# Tuning an antibody Fv against a DUF5071 protein

The target is a DUF5071 domain-containing protein from Bacillales, possibly just one domain of it. The antibody's site is mostly helical, with a few loops, and mixes aromatic side chains with charged ones.

Target sequence: MIKKMDRAQVLPLLPSLLEWIQDMNWPVARGVLELLLTFPEEIVPHVQNVLTLSDDDSWKYFILNHLVNYLPLESRMQFKEYLTRVAEAPTESELYEELNEIAKEILDTI

Starting Fv: VH: QVQLQQPGSELVRPGASVKLSCKASGYSLKYRFIHWVKQRPGQGLEWIGNIFASDGDTNYNEKFKRKATLTVDTSSNTAYMELSSLTSEDSAVYFCTVGLRAYWGQGTSVTVSS VL: DVVMTQTPLSLPVSLGDQASISCRSSQSLQSPIGPILLHWYLQKPGQSPKLLIYKVSNRASGVPDRFSGSGSGTDFTLKISRVEAEDLGVYFCSQTDWDSATFGGGTKLEIK

A model of the two together, with the target as the first chain:
């Protein structure tokens, strides 16, 4: 259904879609993730907002692993400062959720 | 470090069921996929299916849809696979893995013996 | 479903040799967006698989640089530049798309 929307219709929805997938069942969340990946430049500032503003590190792991990890190189590079901080100086929560490990993994591909 | 703990072996009778456990320590399974993999002695690896721990949504290899049932208990941070109607073809080592990447359990050796 | 075909089934080598293992998929693993989720593992007798290479060409933590991966489309290769005794075992490739996965049949690397 969402895949049939015009790109101009989807663009203003990107931050809402990113927020909504947190509460979606996996089959629906997968479809939305696939759609978000077709906006690899436009999604970057919204993902940056999630990574900086959210206090749910388990969710941040999901976003890094299932979205950032799948973005093209030029998009992944825009997370380098954040990923470097998490890999080198993680908080206790980030260590527990293994954000430092996924950050290293993504950094290895940049 | 994530550790996935599985019991070492199970001896079961034909026609019975067995429920295998995979207990995660070192982080929460929330928003993670747990996969199960079968390996008969001297044979390759077969993907059985996975489960998304947050909502219990499952995907199965068609070959195993009528054999395996995957569940997860988020309160104990433990994934489970139940194998039903056991035959000698089910004698194998069964691994759990988070994400099919670096974190694998040691496997449970299931022996179906009359 | 995607079928993964691995060759050779058995690869006898001398220490110090280069080894090359092929993995071919029944359909292209190329995605217009995102990486190719093709991974390589080494399994030693009595152990679980150990990740060597993820997403075609990226070495996992602690994996020596004598291991390298390459490929695209349907054809993927794992190379070991100089085989050491610790490299013995069965090598597997896998592909995944989040909701499914398949493994290659395995390649046994053995020293003559």
């Amino acid at each position: 259904m969402i895949k049939k929307m015009d790109r101009a219709q989807v663009l203003p929805l990107l931050p809402s879609l990113l927020e909504w997938i947190q509460d979606m069942n996996w089959p629906v969340a997968r479809g939305v993730l696939e759609l978000l990946l077709t906006f690899p430049e436009e999604i970057v500032p919204h993902v940056q907002n999630v990574l900086t503003l959210s206090d749910d590190d388990s969710w941040k792991y999901f976003i890094l692993n299932h979205l950032v990890n799948y973005l093209p190189l030029e998009s992944r590079m825009q997370f380098k400062e954040y990923l470097t901080r998490v890999a080198e100086a993680p908080t206790e929560s980030e260590l527990y959720e293994e954000l430092n490990e996924i950050a290293k993994e993504i950094l290895d591909t940049i | 470090q994530v550790q996935l703990q599985q019991p070492g072996s199970e001896l079961v009778r034909p026609g019975a069921s067995v429920k295998l456990s995979c207990k995660a320590s070192g982080y929460s399974l929330k928003y993670r996929f747990i996969h199960w993999v079968k390996q008969r002695p001297g044979q390759g690896l077969e993907w059985i299916g996975n489960i998304f721990a947050s909502d219990g949504d499952t995907n199965y290899n068609e070959k195993f849809k009528r054999k395996a049932t995957l569940t997860v208990d988020t309160s104990s941070n433990t994934a489970y696979m139940e194998l039903s109607s056991l035959t000698s073809e089910d004698s194998a080592v069964y691994f759990c893995t988070v994400g099919l990447r670096a974190y694998w359990g040691q496997g449970t050796s299931v022996t179906v013996s009359s | 479903d995607v079928v993964m075909t691995q060759t050779p089934l058995s690869l006898p080598v001398s220490l110090g040799d280069q080894a090359s293992i092929s993995c071919r998929s029944s359909q292209s693993l190329q995605s217009p967006i995102g990486p190719i989720l093709l991974h390589w593992y080494l399994q030693k007798p009595g152990q679980s698989p150990k990740l060597l290479i993820y997403k075609v060409s990226n070495r996992a933590s602690g994996v020596p640089d004598r291991f390298s991966g390459s490929g695209s489309g349907t054809d993927f290769t794992l190379k070991i530049s100089r085989v050491e005794a610790e490299d013995l075992g069965v090598y597997f490739c896998s592909q995944t798309d989040w909701d499914s996965a398949t493994f290659g049949g395995g390649t046994k690397l053995e020293i003559k």

Every structure and effect described here comes from computer prediction, and none has been measured. Numbering runs sequentially along each chain, not by an antibody scheme. Antibody residues are marked VH or VL, and unmarked residues belong to the target. Each variant is built on, and compared with, the running best, initially the starting Fv.

## 1. VH Phe33 and Arg101

VH p.Phe33Val shrinks a CDR-H1 ring lying against Trp26 and His66, while VH p.Arg101Lys alters the CDR-H3 salt bridge partner of Glu105. Predicted binding is far weaker, and no reliable complex emerges. Valine may be too short to replace the ring, but the two effects cannot be separated.

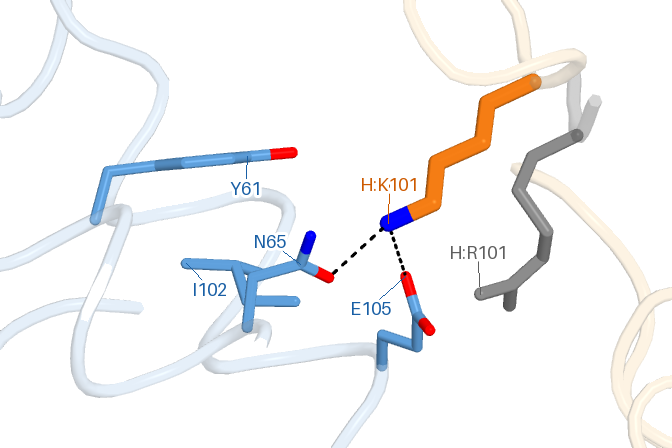
VH p.Arg101Lys near Tyr61, Asn65, Ile102 and Glu105, with the old side chain gray, the new one orange and target residues blue. The close-ups each come from a single predicted structure, whose polar contacts are dashed; only those that persist from model to model count as bonds in the text.

## 2. VH Tyr31 and VL Trp98

VH p.Tyr31Asn replaces a ring resting on Ser58, Trp59 and Phe62. VL p.Trp98Leu replaces a CDR-L3 indole that touches Trp26, Arg30, Leu33 and His66 and hydrogen-bonds to Tyr70. This is a much poorer predicted binder, with no trustworthy placement. Giving up both aromatic surfaces probably removes too much packing.

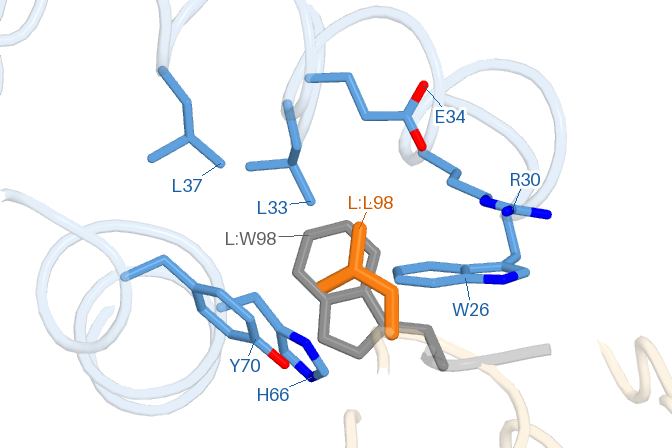
VL p.Trp98Leu among Trp26, Arg30, Leu33, His66 and Tyr70.

## 3. VH Gly99 and Arg101

VH p.Gly99Asp adds a side chain at a CDR-H3 position without steady target contact, and VH p.Arg101Lys again faces Glu105. The modelled interface improves, making this the running best. The lysine keeps the salt bridge, and the aspartate grazes Tyr61 and Asn65, perhaps suiting these polar neighbors. Since lysine is tolerated here, suspicion in variant 1 shifts toward the valine.

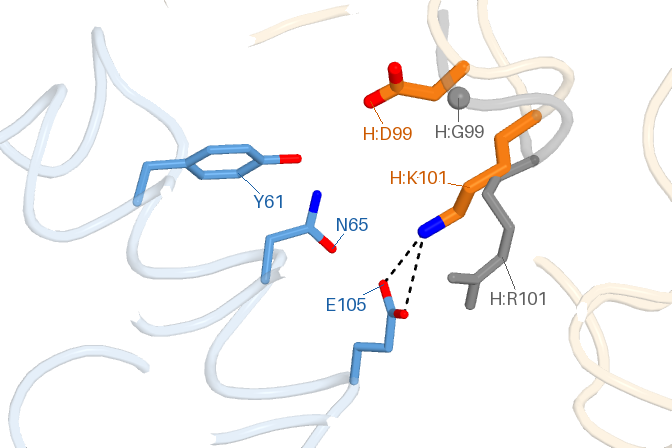
VH p.Arg101Lys and VH p.Gly99Asp beside Tyr61, Asn65 and Glu105.

## 4. VH Tyr31 and VL Leu37

VH p.Tyr31His puts a smaller ring on the Ser58, Trp59 and Phe62 patch, and VL p.Leu37Gln replaces a CDR-L1 residue just brushing Tyr70. Predicted binding weakens. The glutamine settles against Tyr70, but the histidine no longer packs on Trp59, which may be the cost.

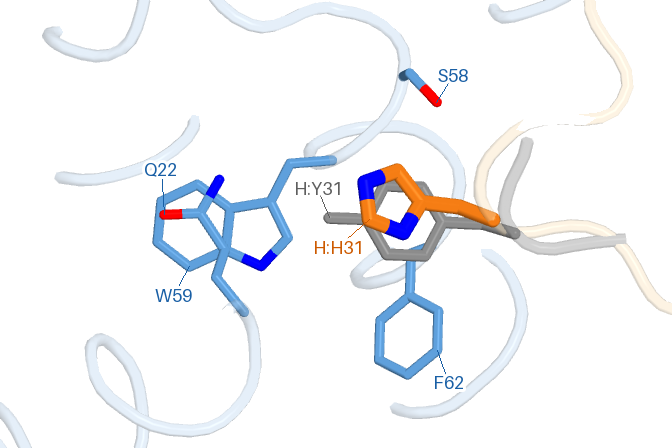
VH p.Tyr31His with Gln22, Ser58, Trp59 and Phe62.

## 5. VH Tyr31 and VL Asp99

VH p.Tyr31Pro removes the same ring. VL p.Asp99Pro removes a CDR-L3 carboxylate that hydrogen-bonds to Trp26 and pairs with Arg30. The modelled interface deteriorates sharply, leaving the binding geometry uncertain. Proline supplies neither an aromatic face nor a charge, and it may also distort the loops.

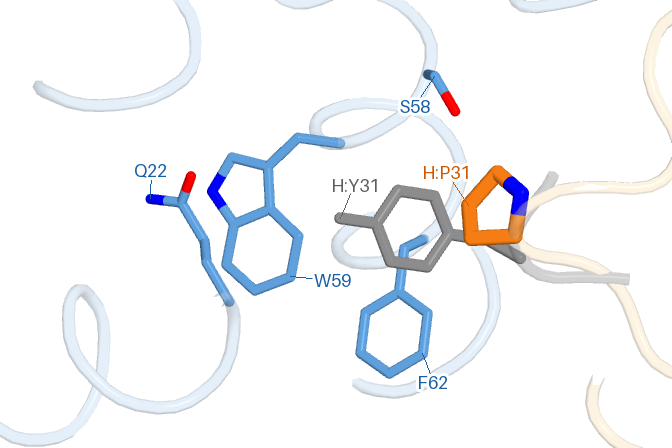
VH p.Tyr31Pro near Gln22, Ser58, Trp59 and Phe62.

## 6. VH Arg32 and VL Gly34

VH p.Arg32Gln neutralizes a residue that lies on Tyr61 and binds both the carboxylate and backbone of Glu97. VL p.Gly34Leu enlarges one that skims Tyr70. The variant is expected to be a far weaker binder. The glutamine keeps Tyr61 but loses Glu97, and the leucine only grazes Glu34 and Leu37. The missing charge pair is a plausible cause, though VL Lys55 also loses its salt bridge to Glu105.

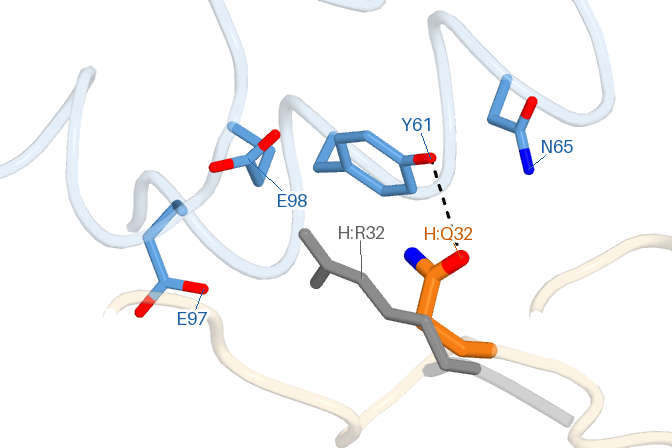
VH p.Arg32Gln with Tyr61, Asn65, Glu97 and Glu98.

## 7. VH Ser28 and Tyr31

VH p.Ser28Gly trims a residue lightly touching Tyr96 and Glu97, and VH p.Tyr31Phe takes the hydroxyl off the ring over Ser58, Trp59 and Phe62. Predicted binding is about the same, so the running best stays. Both positions keep their contacts, suggesting that the ring matters more than its hydroxyl.

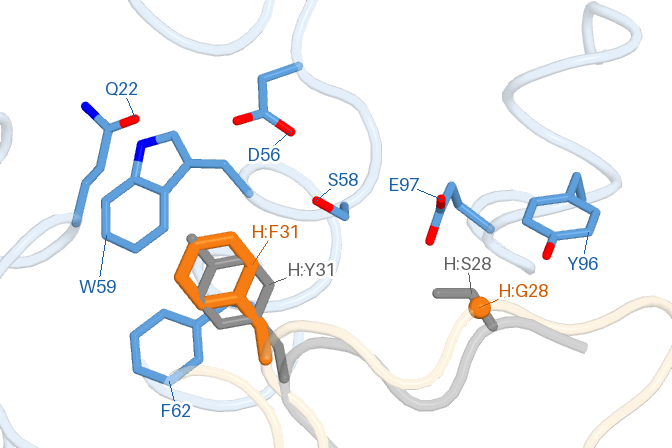
VH p.Tyr31Phe and VH p.Ser28Gly near Ser58, Trp59, Phe62, Tyr96 and Glu97.

## 8. VH Asp55 and VL Asp99

VH p.Asp55Thr replaces a CDR-H2 residue hydrogen-bonded to the Trp26 backbone. VL p.Asp99Ala removes the acid that engages Trp26 and Arg30. The result is a poorer predicted binder. The threonine merely rests on Asn25, and the alanine has no steady contact. New bonds from CDR-H1 to Glu97 and Glu98 apparently cannot offset the polar contacts lost around Trp26.

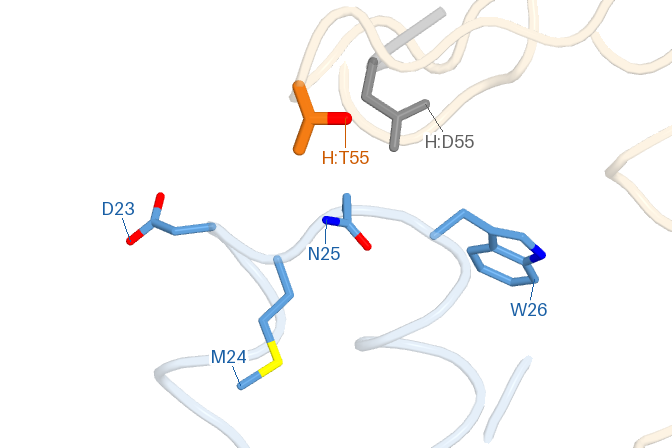
VH p.Asp55Thr beside Asp23, Met24, Asn25 and Trp26.

## 9. VH Tyr31 and VL Gly34

VH p.Tyr31Leu offers an aliphatic side chain to Ser58, Trp59 and Phe62, while VL p.Gly34Val adds branching at the edge of Tyr70. Predicted binding is much weaker. The valine packs on Tyr70, but the leucine, like histidine earlier, misses Trp59. Greasiness alone may not satisfy that patch, or CDR-L1 may need its flexible glycine.

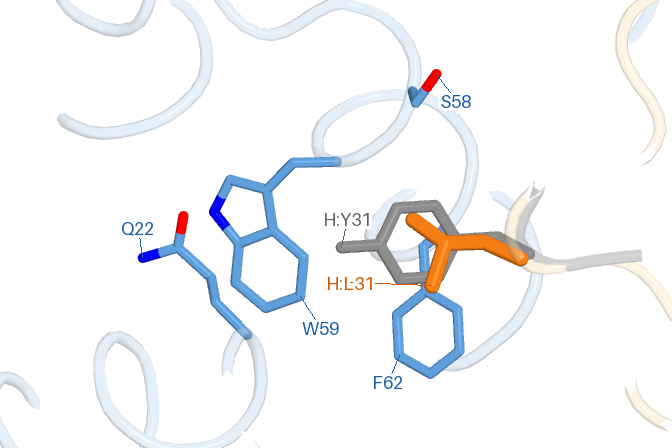
VH p.Tyr31Leu with Gln22, Ser58, Trp59 and Phe62.

## 10. VH Lys101 and VL Trp98

VH p.Lys101Gly deletes the side chain paired with Glu105. VL p.Trp98Tyr shrinks the ring that packs on Trp26 and His66 and bonds to Tyr70. The modelled interface deteriorates badly, and no dependable arrangement is found. Losing a salt bridge and part of an aromatic surface together could explain it.

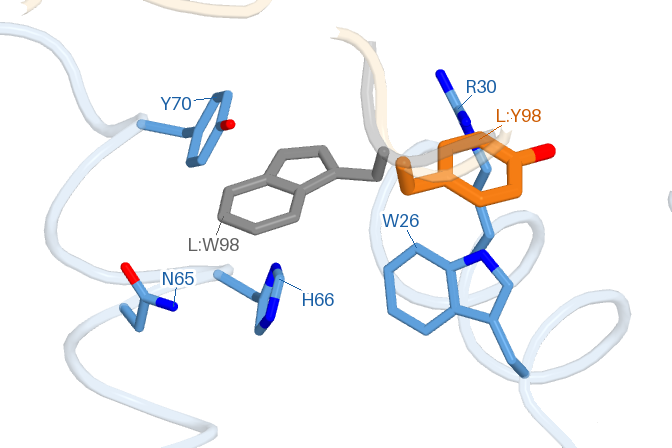
VL p.Trp98Tyr, overlaid on the earlier design's pose, with Trp26, Arg30, Asn65, His66 and Tyr70.

## 11. VH Gly26 and Tyr27

In CDR-H1, VH p.Gly26Ala alters a residue grazing Tyr96, and VH p.Tyr27Ala removes a ring lying on Glu98. Predicted binding is stronger, and both changes join the running best. The alanines keep those contacts. Glu98 trades its hydrogen bond with VH Tyr103 for one with the VH Val2 backbone, and VL Tyr54 gains packing on Asp108. Less bulk may let this edge of the antibody settle differently.

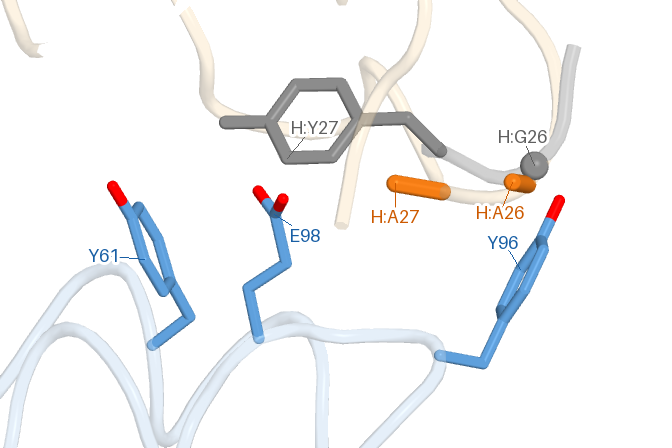
VH p.Tyr27Ala and VH p.Gly26Ala near Tyr61, Tyr96 and Glu98.

## 12. VH Lys101 and VL Leu37

VH p.Lys101Arg restores arginine where lysine now bonds to Asn65 and Glu105, and VL p.Leu37Gln replaces a leucine now packed on Tyr70. This is expected to be a weaker binder. Both new residues retain those partners, so their own contacts do not explain the drop. The loss of the VL Lys55 salt bridge to Glu105 may contribute.

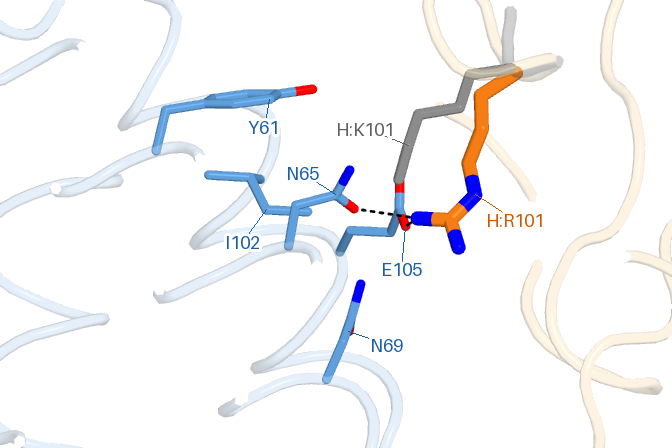
VH p.Lys101Arg with Tyr61, Asn65, Asn69, Ile102 and Glu105.

## 13. VL Ile33, Leu37 and Tyr54

VL p.Ile33Leu reshapes a contact with the target's Leu37, and VL p.Leu37Gln again meets Tyr70. VL p.Tyr54Asn replaces a framework ring that lies on Glu105 and Asp108 and hydrogen-bonds to the latter. The variant is a better predicted binder, and all three changes are carried forward. The leucine shifts to Pro72, the glutamine stays on Tyr70, and the asparagine scarcely reaches Glu105. VL Pro35 gains Arg76, while VL Trp98 loses its bond to Tyr70. CDR-L1 may sit better, but no single change earns the credit.

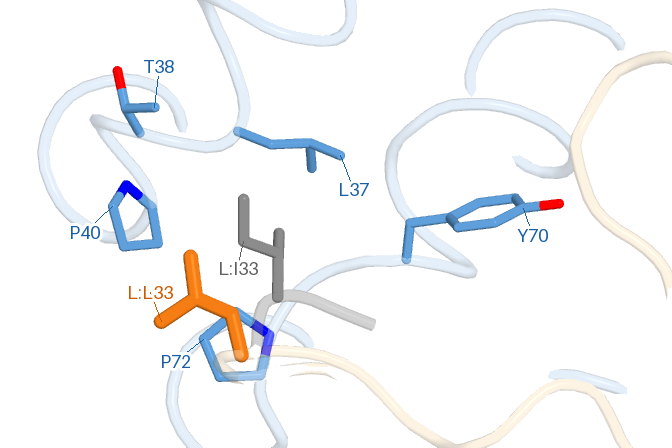
VL p.Ile33Leu near the target's Leu37, Thr38, Pro40, Tyr70 and Pro72.

## 14. VL Gln37 and Trp98

VL p.Gln37Leu reverses the change at Tyr70. VL p.Trp98Tyr replaces an indole now spanning Trp26, Arg30, Leu33, Glu34, Leu37, His66 and Tyr70, with a hydrogen bond to the His66 backbone. Predicted binding becomes far weaker. The tyrosine packs only on Trp26 and His66, and the leucine hardly meets Tyr70. A single ring probably cannot fill this broad cleft.

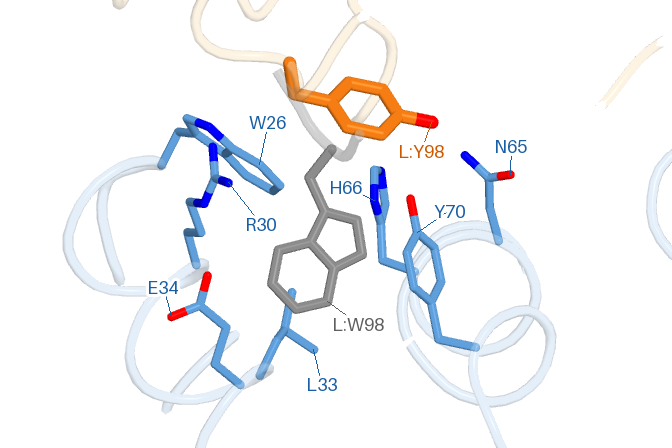
VL p.Trp98Tyr among Trp26, Arg30, Leu33, Glu34, His66 and Tyr70.

## 15. VH Phe52 and Ala102

VH p.Phe52Tyr adds a hydroxyl to a CDR-H2 ring against Trp26 and Phe62. VH p.Ala102Pro alters a CDR-H3 residue with no steady target contact. The modelled interface improves, and this becomes the running best. The tyrosine keeps the same packing, and the proline stays clear of the target. Elsewhere, VH Ser28 gains hydrogen bonds to Ser58 and Glu97, though VL Lys55 lets go of Glu105. The benefit may be indirect, perhaps through a stiffer CDR-H3.

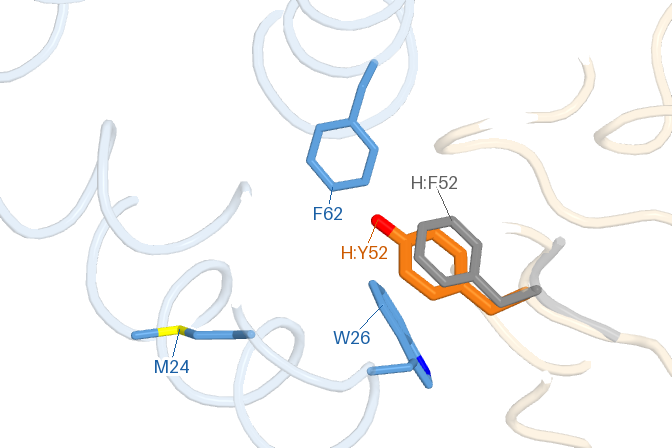
VH p.Phe52Tyr with Met24, Trp26 and Phe62.

## 16. VH Ala27 and Arg32

VH p.Ala27Tyr restores bulk where alanine rests on Glu97. VH p.Arg32Asn shortens and neutralizes the residue engaging Ser58, Tyr61 and Glu97. This is a far poorer predicted binder, without a credible docked position. Earlier designs accommodated the tyrosine, so losing the arginine's reach and charge is the likelier cause.

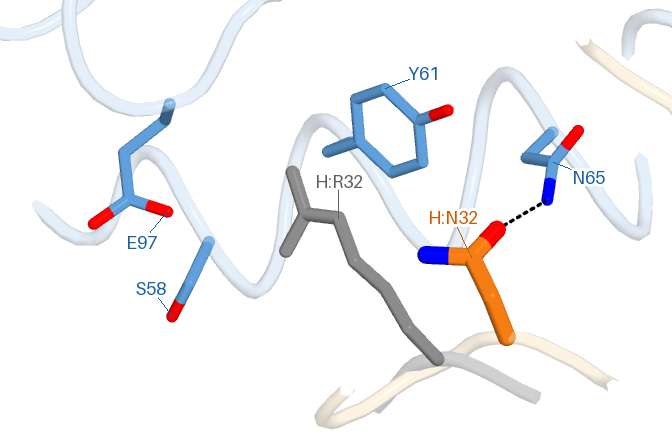
VH p.Arg32Asn near Ser58, Tyr61, Asn65 and Glu97.

## 17. VH Ser28 and Tyr103

VH p.Ser28Thr adds a methyl to the residue bonded to Ser58 and Glu97, and VH p.Tyr103Ile replaces a ring just brushing Glu101. Predicted binding is essentially unchanged, and the running best stands. The threonine makes only glancing contacts, and the isoleucine makes no steady ones. The serine's hydrogen bonds therefore seem dispensable.

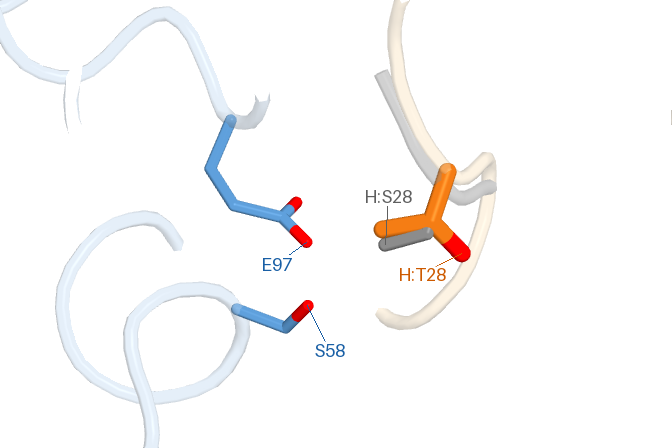
VH p.Ser28Thr beside Ser58 and Glu97.

## 18. VH Asp55 and VL Trp98

VH p.Asp55Leu replaces the acid that touches Asn25 and bonds to the Trp26 backbone. VL p.Trp98Asn puts a small amide in the indole's cleft between Trp26 and Tyr70. Predicted binding is weaker. The leucine keeps only Asn25, while VH Asp57 takes over the backbone bond. The asparagine touches Trp26 and Tyr70 and hydrogen-bonds to His66 but leaves the rest of the cleft unpacked. These substitute bonds may cushion the loss.

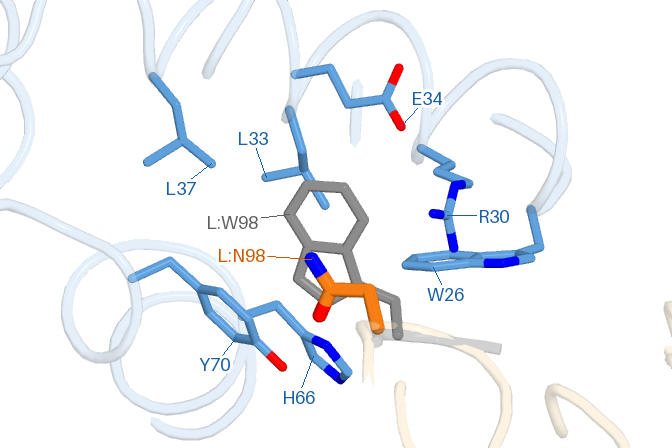
VL p.Trp98Asn with Trp26, Arg30, Leu33, Glu34, Leu37, His66 and Tyr70.

## The resulting design

Variant 15 is the best overall, a far better predicted binder than the start, with a confidently modelled interface. In VH it carries p.Gly26Ala, p.Tyr27Ala, p.Phe52Tyr, p.Gly99Asp, p.Arg101Lys and p.Ala102Pro. In VL it carries p.Ile33Leu, p.Leu37Gln and p.Tyr54Asn.

Final Fv: VH: QVQLQQPGSELVRPGASVKLSCKASAASLKYRFIHWVKQRPGQGLEWIGNIYASDGDTNYNEKFKRKATLTVDTSSNTAYMELSSLTSEDSAVYFCTVDLKPYWGQGTSVTVSS VL: DVVMTQTPLSLPVSLGDQASISCRSSQSLQSPLGPIQLHWYLQKPGQSPKLLINKVSNRASGVPDRFSGSGSGTDFTLKISRVEAEDLGVYFCSQTDWDSATFGGGTKLEIK

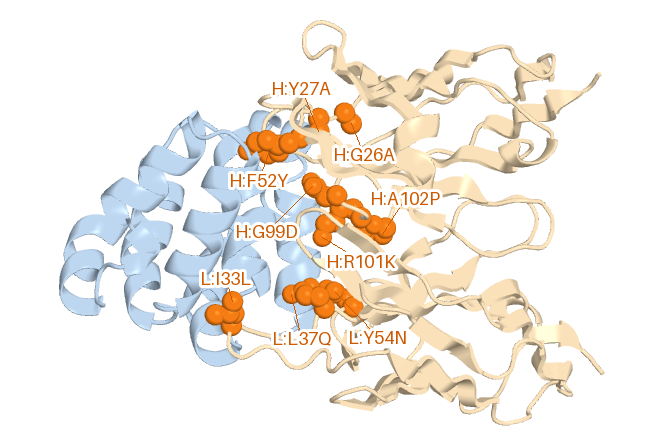
The final complex, with the target pale blue, the Fv pale orange and side chains that differ from the start as orange spheres.

## What this target wants

Because changes always came in groups, individual preferences are inferences. The predictions favor an aromatic core: tryptophan at VL 98 in the cleft lined by Trp26, His66 and Tyr70, and tyrosine or phenylalanine at VH 31 over Trp59 and Phe62. VH Phe33 and VH Tyr52 add further rings against Trp26.

Around that core, they favor matched charges, with VH Arg32 for Glu97, VH Lys101 for Glu105 and VL Asp99 for Arg30. Aspartates also supply hydrogen bonds, from VH 55 to the Trp26 backbone and, in the final model, from VH 99 to Tyr61 and His66. The rim looks more forgiving, accepting smaller residues at VH 27 and VL 54 and some variety at VH 28 and VH 103.

The predictions argue against shrinking the core aromatics, removing those charged partners or, more tentatively, adding bulk at VL Gly34.